Interviewer: The target is an archease domain-containing protein from Methanoregulaceae, with this sequence: MGFTELSHTADVKIQVSAPTLNALFSDAFEALMQVMYGKDRRGGTRREFTLHADNNESLLVDFLSEVLFISEVDGLVFSRADITICREELHAVLDGEPFDPSRHAGGTEVKGISYSGLSISHDTNGYMLDILLDV

The starting binder is a nanobody, numbered sequentially along its chain: QVQLVESGGGLVQPGGSLRLSCAASGIIFSTSSAGWYRQAPGKQRELVARSPPSGFLEYADSVKGRFTISRDNDKSTVYLQMNSLKPEDTAVYYCNIGEKNRDGYGYTASWGQGTQVTVSS

Co-folded model of the target and the binder:
Amino acid sequence: MGFTELSHTADVKIQVSAPTLNALFSDAFEALMQVMYGKDRRGGTRREFTLHADNNESLLVDFLSEVLFISEVDGLVFSRADITICREELHAVLDGEPFDPSRHAGGTEVKGISYSGLSISHDTNGYMLDILLDV
Amino acid sequence: QVQLVESGGGLVQPGGSLRLSCAASGIIFSTSSAGWYRQAPGKQRELVARSPPSGFLEYADSVKGRFTISRDNDKSTVYLQMNSLKPEDTAVYYCNIGEKNRDGYGYTASWGQGTQVTVSS
């Protein structure tokens, strides 16, 4: 007698390491897009925004949440983010394309970015991030 | 519950102007992203303009220089000033509000009922 594993929604935990804070944010962006839409993402349509937050963890959550929001309401899938972080301000230029079911439908819907378990640590080896995607 | 009421649409000749308003209630407007989208019959809804709570305004290429988005946080209202209107601007215009969830779990996007803009001679 066996058992059957039922399909269920489980959160996705992402770990990122990078030498700089900009690279950490770019890699987190890439992870989010790959989870949602896979690797075949192209450019052609530009979006741009600026964010402010009191610390790096809040700035990251706000950044990824803005990417999620714009992706959802504009129907876009992003392939690249050019990010500049100075003090408490982030400027992002996103490049992407309209959602294409033939290339982007195989991923996972992400409902939000969780503060639960979120940490950014920094030592002589660089930056480390643990973050939870609510799927 | 969130309520979004668009107004200011109508029939106008080419070259004319209209000002759309979207009054929001039941949300924290000052920290929300506010935007205008439009949908012509048989076409997909498209971005016209977006006003984040702070930072850059964003416009569709087809409306740059002719349309201006603005917001009044005290009145919880987002506006779209539409100048130099063309027949291809004919559509139902929808207000969209993106409110960041307080628990950190994403955004809630709310849409208005729409207001018709018709540009014809």

Designer: Every structure and binding effect we discuss is predicted by computation, not measured.

Interviewer: The first trial is E58→M, in the binder's CDR2. What happens?

Designer: Predicted binding is sharply reduced. E58 forms a salt bridge with target R47 and a hydrogen bond to the backbone of target E48. Uncharged methionine can replace neither, which may be why the variant has no reliable placement. The starting design remains the baseline.

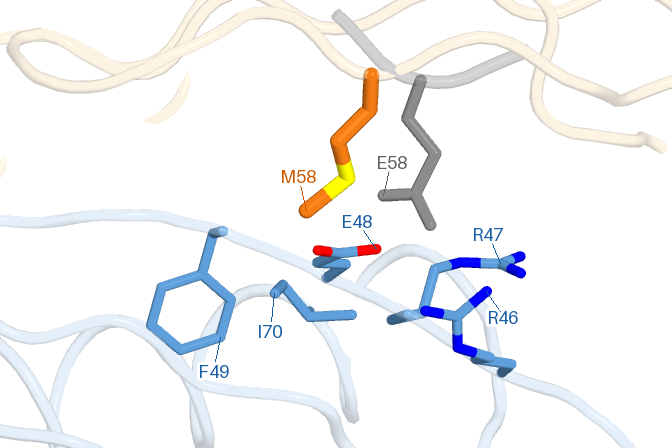
E58→M near target R47 and E48, with the old side chain gray, the new one orange and target residues blue. Throughout, dashed lines are the polar contacts of just the one model drawn; the text counts only contacts that most of the models share.

Interviewer: What about G98→A in CDR3?

Designer: Predicted affinity falls steeply, so glycine stays. G98 only grazes target F69, and the alanine variant's position on the target is uncertain. The contacts don't explain this, though the loop may need glycine's small size or backbone freedom.

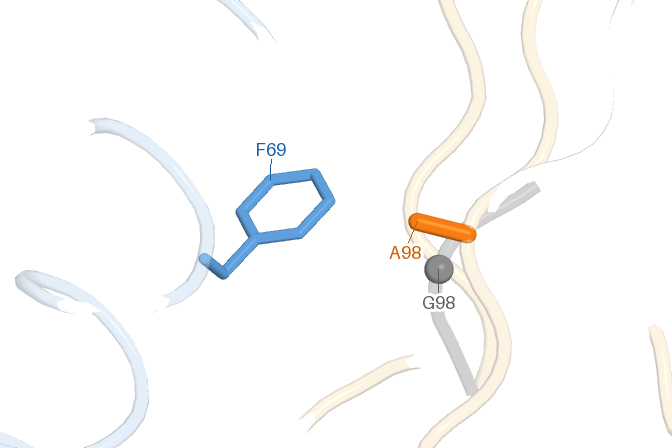
G98→A beside target F69.

Interviewer: And F56→L in CDR2, together with G98→N and Y105→R in CDR3?

Designer: Predicted binding is greatly reduced, and none is kept. In the baseline, F56 rests against target E48 and Y105 against target D134, but no dependable complex emerges for the variant. Losing G98 again could be enough, although the mutations can't be separated.

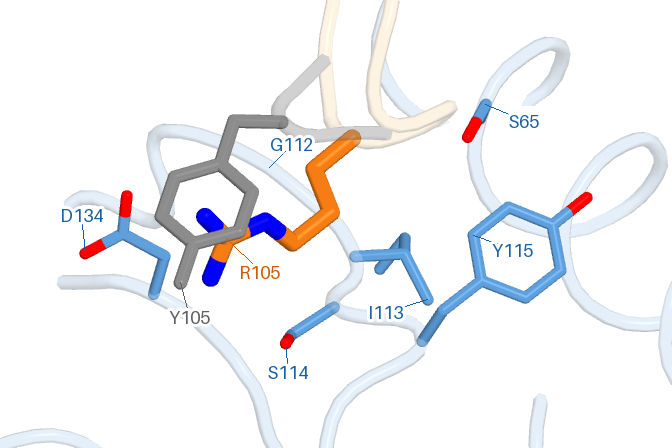
Y105→R near target Y115 and D134, with the variant laid onto the baseline's pose.

Interviewer: How does Y105→H fare alone?

Designer: Predicted binding is improved, making this the new baseline. Where tyrosine lies against target D134, histidine sits against target S58, V61 and Y115 and hydrogen-bonds to target D62. A smaller ring with polar nitrogens plausibly suits that partly acidic patch. Binder F56 also picks up contact with target T50.

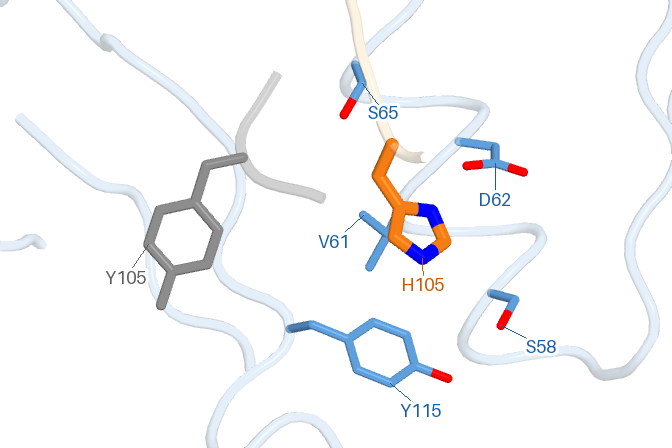
Y105→H near target V61, D62 and Y115, with the old binder laid onto the new pose.

Interviewer: Next come P52→L and P53→F in CDR2, with G104→L in CDR3.

Designer: Predicted affinity rises, and all three join the baseline. Neither proline has a lasting contact, whereas L52 nestles against target F49, E66, F69 and I70. F53 lies on target E66 and F69 and hydrogen-bonds to E66 through its backbone, using an amide hydrogen that proline lacks. Position 104 just trades a faint touch on target D62 for one on I113.

Elsewhere, binder S54 gains hydrogen bonding to target E66 and Y107 reaches target L68, while binder E58 stops packing against target R47. Better coverage of the target's helix is a likely reason for the gain, but no single mutation can claim it.

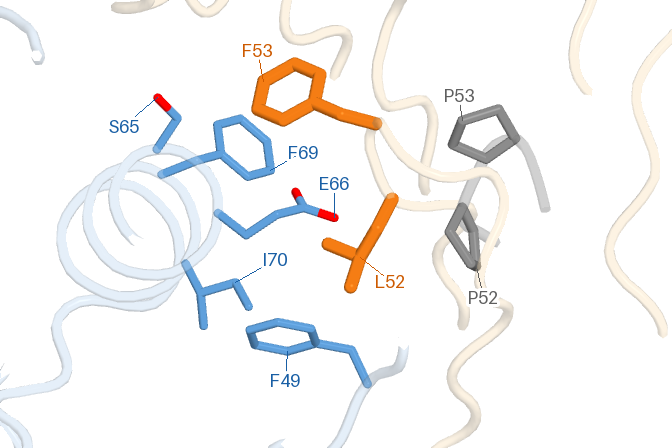
P52→L and P53→F beside target F49, E66, F69 and I70.

Interviewer: What do S33→A in CDR1 and R50→L in CDR2 do?

Designer: They greatly reduce predicted binding, and both are dropped. S33 sits on target F69, while R50 forms a salt bridge with target D74 despite lying near the positive target R47. The variant has no trustworthy docking. Leucine can't make that bridge, which is a plausible cause, but this trial doesn't isolate it.

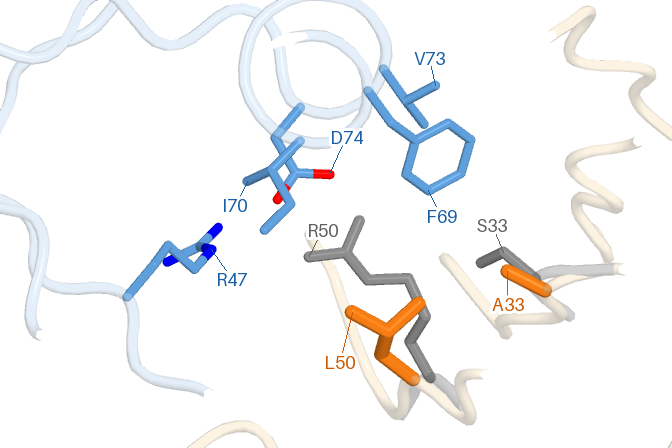
R50→L and S33→A near target R47, F69 and D74, with the variant laid onto the baseline's pose.

Interviewer: And G106→P in CDR3?

Designer: Predicted affinity falls, so the baseline stands. Both residues only brush target K111 and G112, but binder F53 loses its backbone hydrogen bond to target E66. Proline's rigid backbone may shift how the whole nanobody sits.

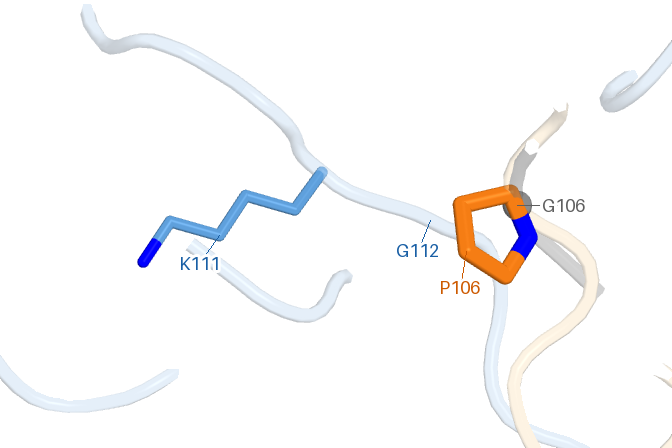
G106→P beside target K111 and G112.

Interviewer: What about its neighbor, with Y107→F?

Designer: Predicted binding is improved, and F107 is carried forward. Tyrosine already lies against target L68, F69 and E72, and phenylalanine keeps those contacts while adding V73. This stretch of helix is largely nonpolar, so shedding the hydroxyl probably makes the ring easier to bury.

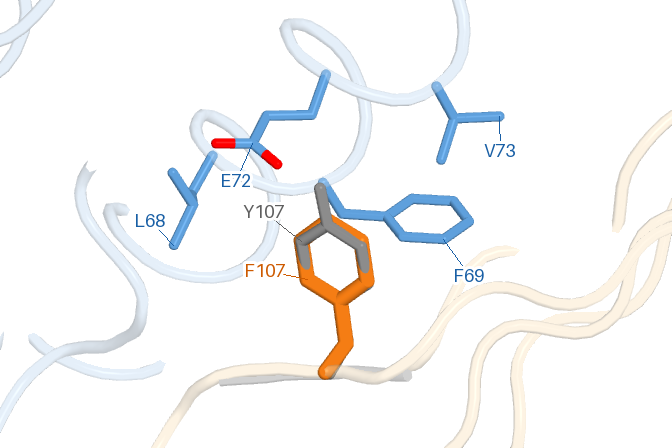
Y107→F beside target L68, F69, E72 and V73.

Interviewer: Back in CDR1, how does S33→D do?

Designer: Predicted binding is reduced, and serine stays. Aspartate still touches target F69 but brings a negative charge close to target E66. Repulsion may explain why binder L52 leaves target F69 and I70, and why F53 loses its backbone bond to E66. New contacts, including binder R50 with target I70 and F107 with target S65, apparently don't compensate.

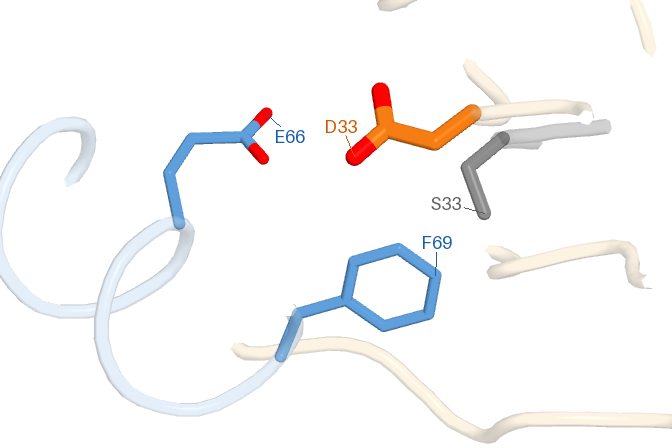
S33→D beside target E66 and F69.

Interviewer: The next trial combines L104→A, G106→Y and A109→D, all in CDR3.

Designer: Predicted affinity falls a long way, and the baseline holds. There, L104 rests on target D134, G106 skims target K111 to I113, and A109 grazes target V73. The variant can't be placed with confidence. Lost packing, crowding at 106 or a charge beside valine could each contribute.

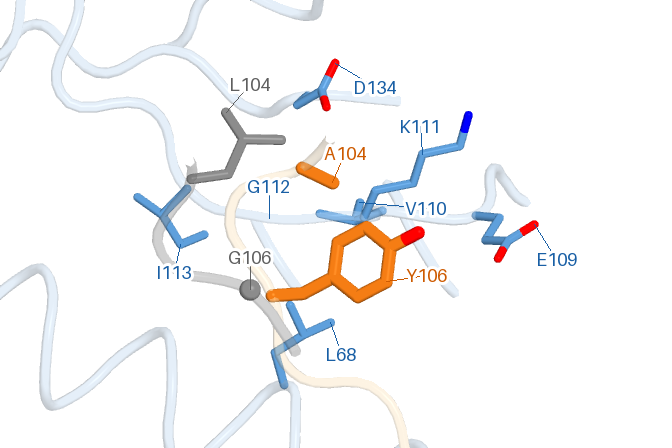
G106→Y and L104→A near target K111, G112, I113 and D134, with the variant laid onto the baseline's pose.

Interviewer: What follows from F53→Y and F56→D in CDR2, plus N96→D in CDR3?

Designer: Predicted binding is heavily reduced, so all are discarded. F53 lies on target E66 and F69, F56 covers the target strand from E48 to T50, and N96 lightly touches target F69 and V73. No convincing arrangement is found for the variant. Adding acids to face an already acidic surface may hurt, as may burying a new hydroxyl.

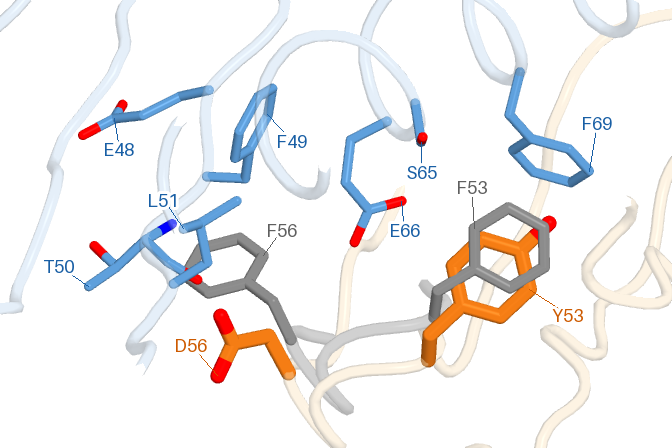
F53→Y and F56→D near target E48, F49, E66 and F69, with the variant laid onto the baseline's pose.

Interviewer: And S54→R and F56→N in CDR2, with L104→Q in CDR3?

Designer: Again predicted affinity falls sharply, and nothing is kept. R54 makes a salt bridge with target D62 but gives up serine's hydrogen bonding to E66. N56 keeps target F49 and T50 and bonds to the T50 backbone, but loses E48. Q104 leaves target D134 and just brushes I113 and Y115. Binder F53 also loses its hold on target E66, so the new polar contacts seem a poor exchange for CDR2's original fit.

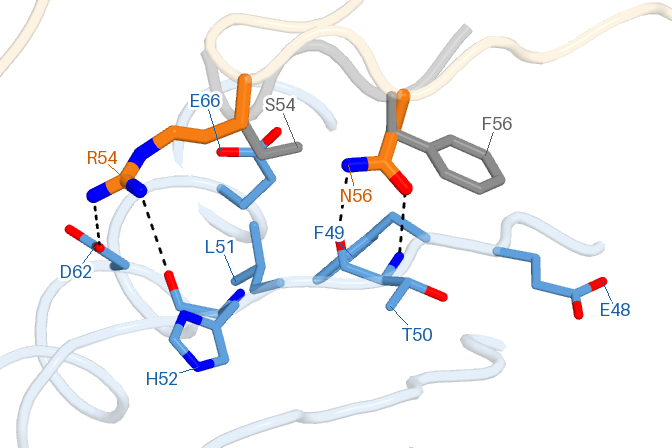
F56→N and S54→R near target F49, T50, D62 and E66.

Interviewer: How about R50→G with F53→Y?

Designer: Predicted binding is strongly reduced, leaving the baseline as it is. Glycine has no side chain to replace R50's packing on target F69 or its bridge to D74, and tyrosine adds a hydroxyl to the ring lying on target E66 and F69. The binding geometry is unresolved. Each position also changes in an earlier unfavorable combination, so neither can be blamed alone.

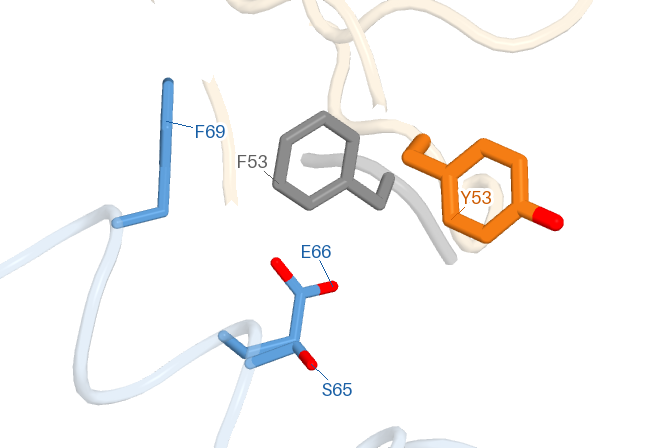
F53→Y near target S65, E66 and F69, with the variant laid onto the baseline's pose.

Interviewer: What happens with S33→E, E58→H and G106→Y, one in each CDR?

Designer: Predicted affinity falls markedly, and these are dropped too. E33 keeps contact with target F69 but puts negative charge near E66. H58 leans on target R47, which E58 hardly reaches in this baseline, and Y106 presses on target G112. Binder K100 gains a salt bridge with target D62, while binder K64 nears the like-charged target R46.

As with D33, binder L52 leaves target F69 and I70, and F53 loses its backbone bond to E66. That repetition suggests the acid at 33 is part of the problem.

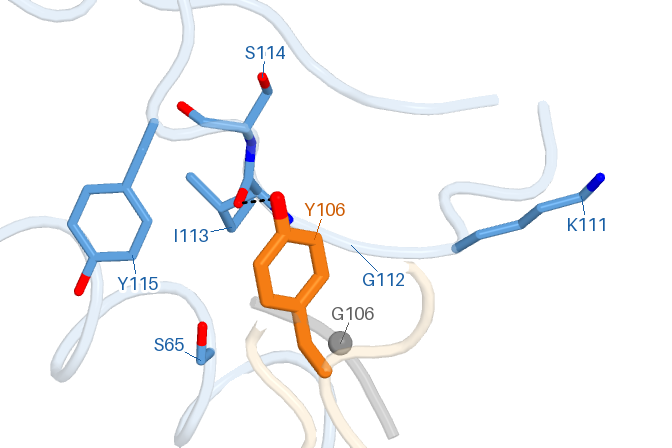
G106→Y beside target K111, G112 and I113.

Interviewer: And S33→A in CDR1, paired with S54→G in CDR2?

Designer: Predicted binding is improved, and both enter the baseline. A33 keeps serine's contact with target F69, and a methyl group may suit that ring better. G54 loses the side-chain hydrogen bond to target E66 but retains the backbone one, perhaps in a more relaxed turn. The credit can't be divided, but alanine is tolerated here, which points to R50→L as the trouble in its earlier pairing.

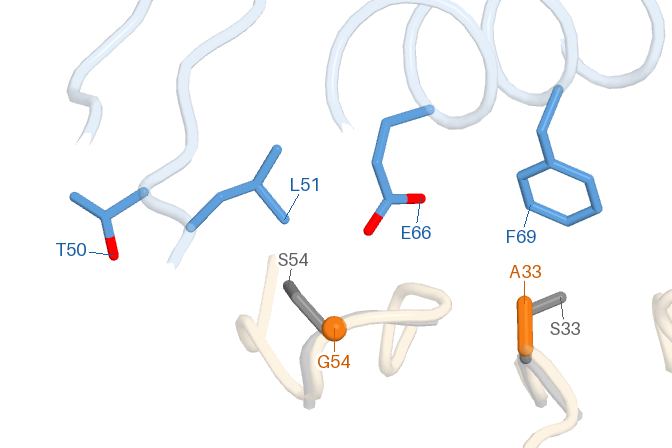
S54→G and S33→A near target T50, L51, E66 and F69.

Interviewer: Which design is best overall?

Designer: This last one, with a confidently modelled interface and predicted binding greatly improved over the start. It carries S33→A, P52→L, P53→F, S54→G, G104→L, Y105→H and Y107→F.

Its sequence is: QVQLVESGGGLVQPGGSLRLSCAASGIIFSTSAAGWYRQAPGKQRELVARSLFGGFLEYADSVKGRFTISRDNDKSTVYLQMNSLKPEDTAVYYCNIGEKNRDLHGFTASWGQGTQVTVSS

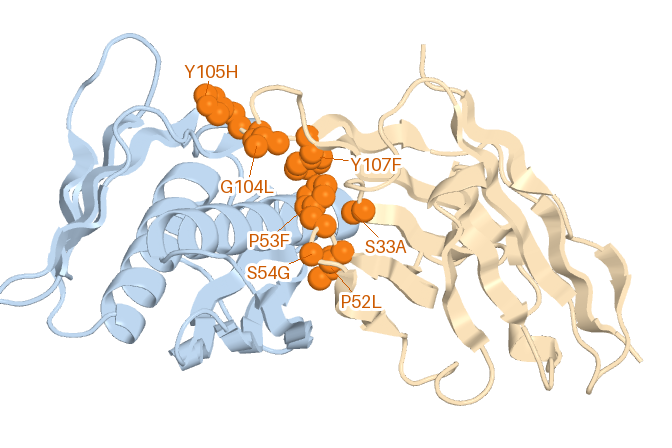
The whole final complex, with the target pale blue, the binder pale orange and side chains that differ from the start as orange spheres.

Interviewer: So what does this target want from a binder?

Designer: The predictions favor nonpolar coverage of the target helix around F69, supplied by binder A33, L52, F53 and F107. Binder F56 covers the neighboring strand, and framework Y37 and W111 meet target V73.

They also favor partners for the helix's acids. Target E66 takes hydrogen bonds from the backbone of binder F53 and G54, D74 pairs with binder R50 and Y37, and D62 with binder K100. Histidine is preferred to tyrosine at 105, and in the final model it rests on target I113 and S114, bonding backbone to backbone with I113.

They disfavor an acid at binder position 33, methionine at 58 in the starting design, and the replacements tried for G98 and G106, even though those glycines make little contact. Losing R50 or F56 also looks risky, although that evidence comes only from combined mutations.